# Mutating an antibody Fv against Mini-ribonuclease 3

The target was Mini-ribonuclease 3 from Bacillota: MDCIFEISQKLTEEEALKLPPLSLAFIGDSVQSLYERSLVTIGSSDPTGKLHTLVTEKVKAVSQADKVKGLIELMTESEQDLFRRARNAKIHTSAKHAEIGEYRYASGFEAVIGFLYLTGQTKRLKQFLS

The starting Fv, numbered sequentially along each chain: VH: QVQLVQSGAEVKKPGSSVKVSCKASGGTFKKYDISWVRQAPGQGLEYLGEVDIDVGTANYNKKFKGRVTITADKSTSTAYMELSSLRSEDTAVYYCARSDFKNVLNDEYFLYWGQGTMVTVSS VL: DVVMTQSPLSLPVTLGQPASISCRSSQSLLDGLGETFLNWFQQRPGQSPRRLIYKASNRASGVPDRFSGSGSGTDFTLKISRVEAEDVGVYYCMQSLQLPYTFGQGTKLEIK

Predicted complex (target, then binder):
Amino acid sequence: MDCIFEISQKLTEEEALKLPPLSLAFIGDSVQSLYERSLVTIGSSDPTGKLHTLVTEKVKAVSQADKVKGLIELMTESEQDLFRRARNAKIHTSAKHAEIGEYRYASGFEAVIGFLYLTGQTKRLKQFLS
Amino acid sequence: QVQLVQSGAEVKKPGSSVKVSCKASGGTFKKYDISWVRQAPGQGLEYLGEVDIDVGTANYNKKFKGRVTITADKSTSTAYMELSSLRSEDTAVYYCARSDFKNVLNDEYFLYWGQGTMVTVSS
Amino acid sequence: DVVMTQSPLSLPVTLGQPASISCRSSQSLLDGLGETFLNWFQQRPGQSPRRLIYKASNRASGVPDRFSGSGSGTDFTLKISRVEAEDVGVYYCMQSLQLPYTFGQGTKLEIK
């Protein structure tokens, strides 16, 4: 039983890796959010406003540095290369108070999530999201 | 044992184009970038852009966007940098440099350098 | 773009004495995983650059132990404990945290 549906047409890994890394991160952000919101909703009967707060805190409250380092050990060479390219990609947003290192790291993880989703690697995707 | 060998010196007229090659040999690792860096006489180093040799994706310093094109031929392990609409201030030594990416924690930027290619733009 | 500022730009040193080169970035080079994306390169007269230091403090293969790097965030230092004649050249710091990669102006080390 999965909260994330499979797309009917999936890309090969070669096709997916030719996409811009931040485009993959764009998809991965949505996939990660959908997964986390689904888990919080299934596990709680709280009002929607409280659910939104719980999802926001769960996404932020994770010790992401330690989790990401552990997940990097599980990544293939191609996935790590994608993570690096997304991490290193230039950010278009204003640099008013840029914590570029932390933003780039989140983009790297999201890019790998998007890659796994678009290539239909559902088991790996759940491993990375859990 | 990795070596980067660049094409020879070029003398060009303003308004023309130049294409410099960089061939990687030695080693067995396949996941790397070839970056291009130039150095005008008596000046410092300036990054132009790069190409992922494995997948062919290029990134450019937007300062040169529209004039620089960087490509790769994976079968020959060769990268190419083409600079168009040449001006006298484009006179420089053009270097290629290789970055190896074994994993995120072992990124090695500009680990190997080519010998440089002098490009002279004169009227 | 991240601006890299070196000082001094010219560094005359007596043979056998220490040398110190400063590099400052316009923003932090620390990523969210605790890695620092600061590199040092040496360019001897008439030669291509070569890598000396990566991740602010790690010596590249084949680099003598008289070279050391330190610093974090925005302030970095390359030190040579005892300058030798072969150390003459220009030293560059470079950030590799974000594209485009950017270099400092270079520090020309000379024996006085």

Nothing was measured in a lab; every structure and every effect described here was computed.

## Heavy V104Y

In the heavy V104Y mutant, the predicted bond with the target was weaker than in the parent sequence. A small, branched side chain in CDR-H3 became a bulky aromatic one. Neither version could be placed reliably on the target, so no contacts explained the loss. Valine stayed.

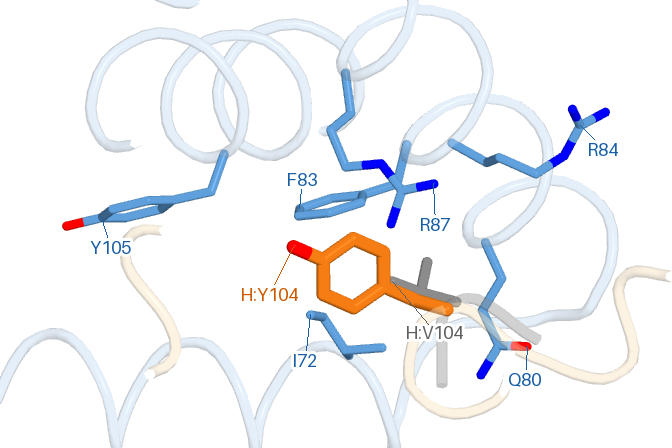
Heavy V104Y, with the old side chain in gray, the new one in orange, and target I72, Q80, F83, R84, R87 and Y105 in blue. Dashes in these pictures mark polar contacts in a single prediction; some don't hold up in repeat predictions, and the text doesn't count them.

## Heavy D52R

If you made heavy D52R in this binder, predicted binding went up. With aspartate at this CDR-H2 position, the antibody had no dependable pose. The arginine lay against target D81 and formed a salt bridge with it. Replacing a negative charge with a positive one beside an acidic residue probably helped anchor the antibody. This mutant became the parent sequence.

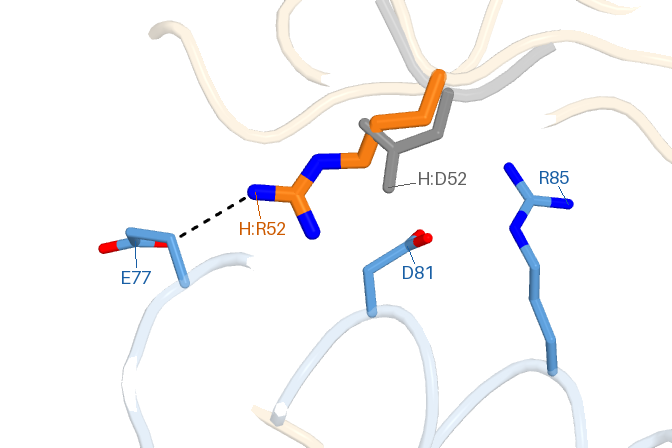
Heavy D52R near target E77, D81 and R85, with the old binder laid onto the new pose.

## Heavy F101E

A note on heavy F101E: modelled binding went down. In CDR-H3, the phenylalanine had rested on target R84, and glutamate kept that contact while adding a salt bridge. Among other changes, however, heavy K31 lost its salt bridge with target E77, heavy D54 came close to that same acid, and heavy Y109 lost its hydrogen bond to target N88. These costs may have outweighed the new charge pair, and phenylalanine was retained.

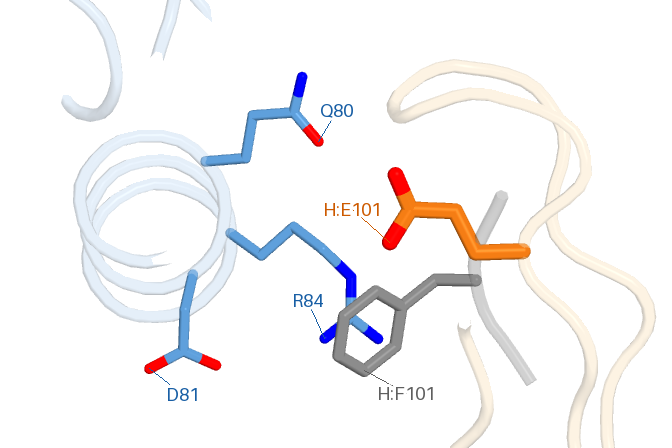
Heavy F101E with target Q80, D81 and R84.

## Light F37W + L97I + L99I

Due to light F37W + L97I + L99I, the computed interaction was reinforced. In CDR-L1, tryptophan only grazed target R104, as phenylalanine had. In CDR-L3, light I97 kept the leucine's packing and backbone hydrogen bond with target R104, and also reached target I100. Light I99 preserved both the packing and the backbone-to-backbone hydrogen bond with target N88.

The added hydrophobic contact may have helped, but this mutant could not separate the three mutations. All entered the parent sequence.

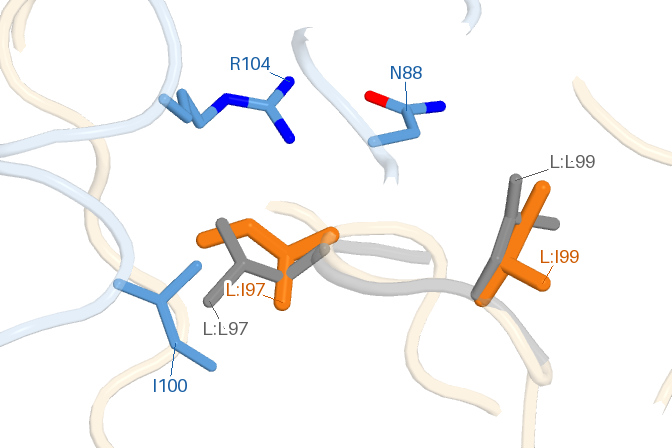
Light L97I + L99I with target N88, I100 and R104.

## Light D31Q

When you put light D31Q into the binder, predicted affinity held. The CDR-L1 aspartate had packed against target R104 and Y105, with a salt bridge to the first and a hydrogen bond to the second. Glutamine lost both bonds but kept the packing and extended it to target R87. Nearby, light Q98 gained a hydrogen bond to target R104 as light I97 lost one. The exchanges apparently balanced, and the parent sequence kept aspartate.

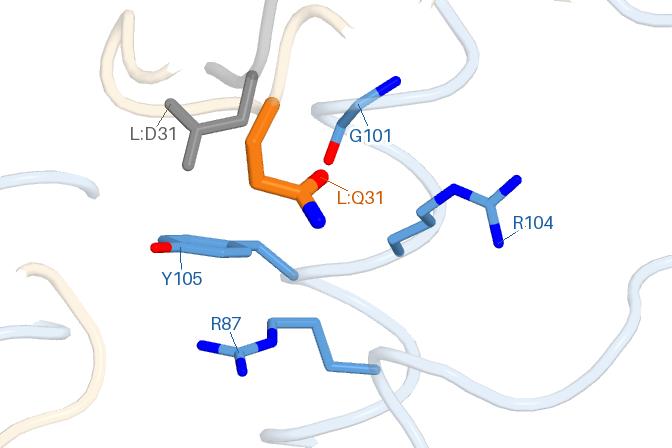
Light D31Q with target R87, G101, R104 and Y105.

## Heavy D33R + light I97L + light Q98S

Heavy D33R + light I97L + light Q98S was expected to weaken the complex. Heavy D33, in CDR-H1, had made no lasting contact, whereas arginine formed a salt bridge with target D81. Light position 97 left target I100 and R104 for R87. Light Q98 had leaned on target K90 and I100, but the shorter serine merely brushed target N88.

The whole pose shifted, and heavy Y109 lost its hydrogen bonds to target R87 and N88. The rearrangement seemed to cost more than its new contacts returned, though no single mutation could be blamed. None was kept.

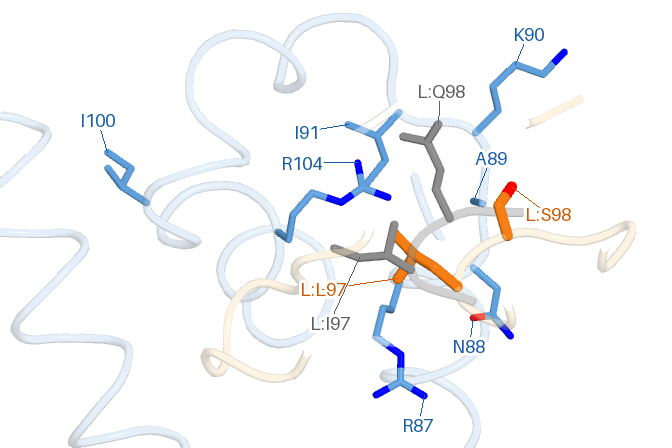
Light I97L + Q98S with target R87, N88, K90, I100 and R104.

## Light D31N

In the light D31N mutant, the modelled bond with the target was weaker than in the parent sequence. Asparagine gave up the aspartate's salt bridge, hydrogen bond and packing, and only skimmed target G101 and Y105. Lost charge alone was an unlikely cause, since neutral glutamine had been tolerated. Asparagine, one carbon shorter, perhaps could not compensate through packing. Aspartate remained.

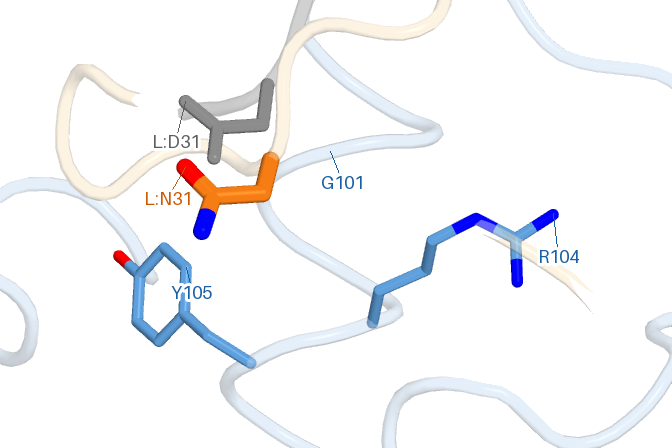
Light D31N with target G101, R104 and Y105.

## Heavy T57I + F101M

If you made heavy T57I + F101M, predicted binding stayed put. The CDR-H2 threonine had hydrogen-bonded to target D81 and R85 while packing against R85. Isoleucine, lacking a hydroxyl, kept only the packing but added target L17. Methionine lay on target R84 as phenylalanine had. Nonpolar contact may have made up for the lost bonds. Neither mutation was carried forward.

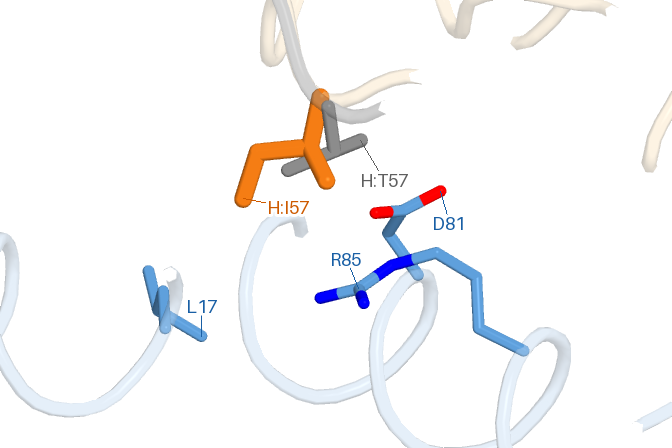
Heavy T57I with target L17, D81 and R85.

## Light I99L

A note on light I99L: computed binding stayed level. Returning to leucine removed the packing against target N88 but preserved the backbone-to-backbone hydrogen bond. That suggested the main chain mattered more here than the choice between two similar side chains. The parent sequence kept isoleucine.

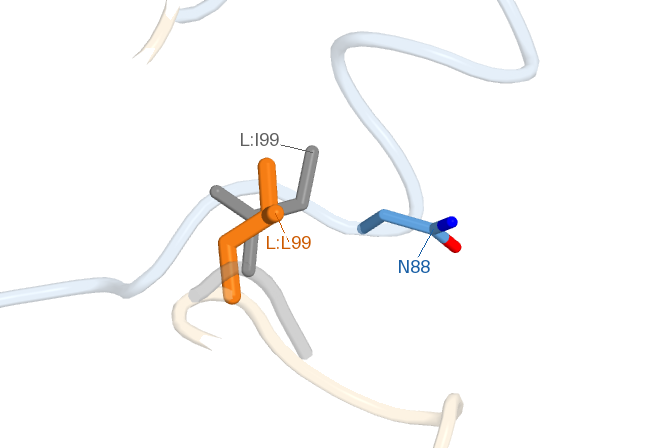
Light I99L with target N88.

## Heavy T57Y

With heavy T57Y, the predicted interaction was undisturbed. Tyrosine dropped the threonine's hydrogen bonds to target D81 and R85, remained against R85, and reached target P21. As with isoleucine, added packing seemed able to stand in for polar bonds without improving on them. Threonine stayed.

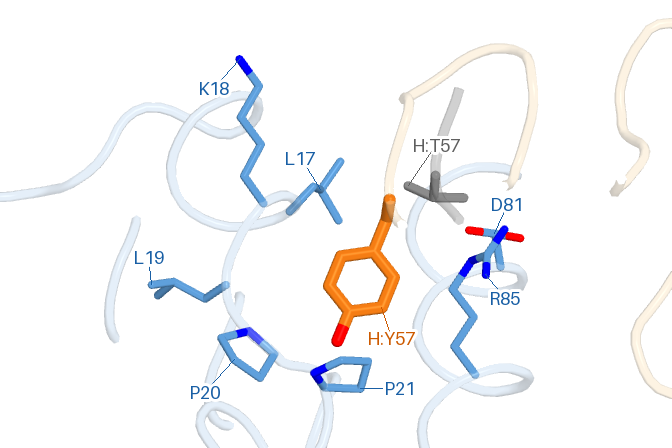
Heavy T57Y with target L17, K18, P21, D81 and R85.

## Heavy T57I + heavy F101Y + light W37L

When you put heavy T57I + heavy F101Y + light W37L into the binder, modelled affinity fell. Heavy I57 again traded hydrogen bonds for contact with target L17, and heavy Y101 still rested on target R84. Light L37 lost the tryptophan's faint touch on target R104. Elsewhere in CDR-L1, light G32 lost a backbone hydrogen bond with target G101, and light L33 left target A65.

Because heavy T57I had been tolerated alongside F101M, the other two mutations were likelier causes, although neither was tested alone. All three were discarded.

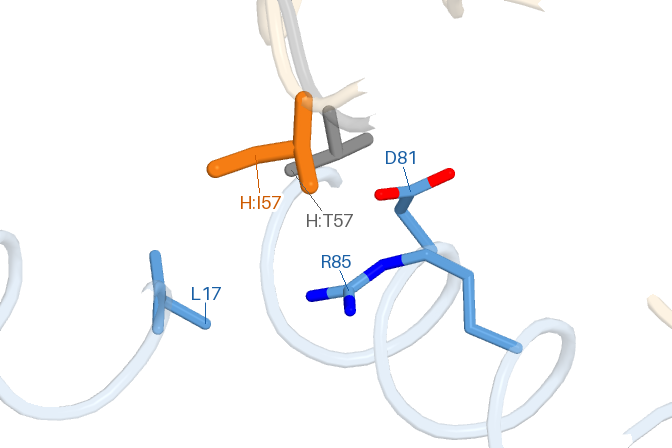
Heavy T57I beside target L17, D81 and R85.

## Light I97L

Light I97L was expected to leave the strength of the complex unchanged. Leucine matched the isoleucine's packing against target I100 and R104 and its backbone hydrogen bond to R104, while heavy E50 gained a salt bridge with target R85. Isoleucine was retained.

Both CDR-L3 isoleucines had now been reverted individually without a clear cost. That hinted that light F37W had contributed to the earlier gain, perhaps by supporting its loop.

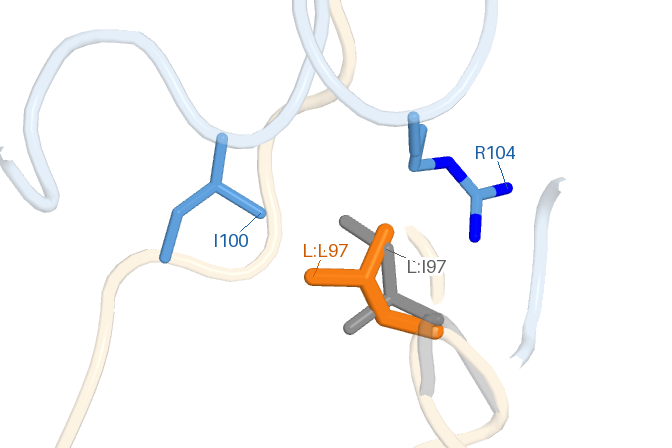
Light I97L with target I100 and R104.

## Heavy K31N

In the heavy K31N mutant, the predicted bond was about as strong as in the parent sequence. The CDR-H1 lysine had lain against target E77 and formed a salt bridge with it. Asparagine offered a hydrogen bond instead, which apparently sufficed. The mutation was not adopted.

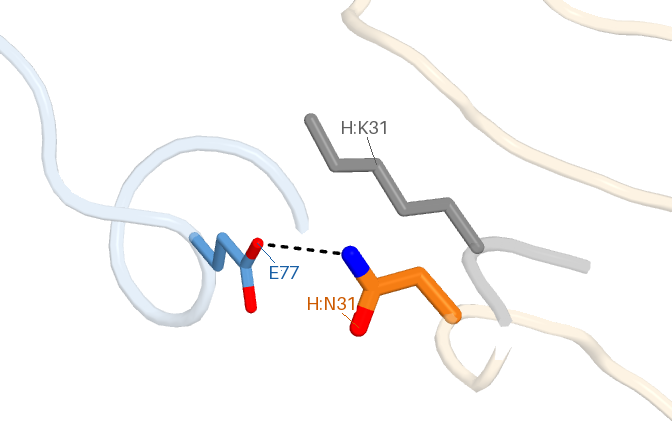
Heavy K31N with target E77.

## Heavy K31R + L105Y

If you made heavy K31R + L105Y, predicted binding went up. Arginine kept the salt bridge with target E77 and spread its packing to target S78 and D81. In CDR-H3, heavy L105 had touched target K69, whereas tyrosine settled on target I72. Heavy V55 and T57 gained contact with target K18, and light L33 with target F83, while light D31 let go of target Y105.

The arginine's broad, charged tip plausibly suited the acidic patch, and the aromatic ring its nonpolar neighbour, but neither mutation was isolated. Both were kept.

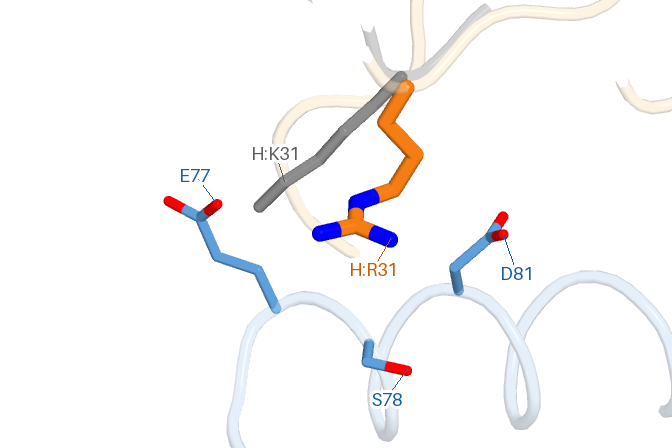
Heavy K31R near target E77, S78 and D81, with the old binder laid onto the new pose.

## Heavy K31R + D52R + L105Y with light F37W + L97I + L99I

The best design combined these six mutations. Its interface was modelled with confidence, and its predicted binding was far better than that of the starting Fv.

Its sequence: VH: QVQLVQSGAEVKKPGSSVKVSCKASGGTFKRYDISWVRQAPGQGLEYLGEVRIDVGTANYNKKFKGRVTITADKSTSTAYMELSSLRSEDTAVYYCARSDFKNVYNDEYFLYWGQGTMVTVSS VL: DVVMTQSPLSLPVTLGQPASISCRSSQSLLDGLGETWLNWFQQRPGQSPRRLIYKASNRASGVPDRFSGSGSGTDFTLKISRVEAEDVGVYYCMQSIQIPYTFGQGTKLEIK

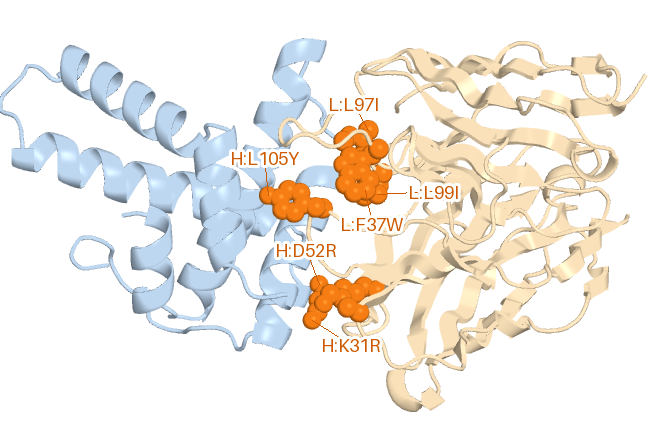
The whole final complex, with the target in pale blue, the binder in pale orange and the mutated side chains as orange spheres.

## What this target wanted from a binder

The predictions favored matching charges along a helical stretch of the target. Heavy R31 and R52 paired with target E77 and D81, while heavy D33 met target R84 and R85, and heavy D107 met target R87. Heavy D52R had the clearest support, having helped on its own.

They also favored nonpolar or aromatic side chains around those pairs: heavy V104 and Y105 on target I72, heavy F101 on target R84, and light L33 against target A65, V68 and F83. Target N88 drew hydrogen bonds from heavy Y109, light Y101 and the backbones of light S96 and I99, while light Q98 engaged target K90, I91 and R104. Leucine and isoleucine served about equally at light 97 and 99, and heavy 57 tolerated varied side chains.

The predictions disfavored acids at heavy 52 and 101, asparagine at light 31 and, in the starting Fv, tyrosine at heavy 104. Less certainly, they argued against the combinations containing heavy D33R + light Q98S or heavy F101Y + light W37L. They did not reward a new salt bridge that came at the expense of the surrounding contacts.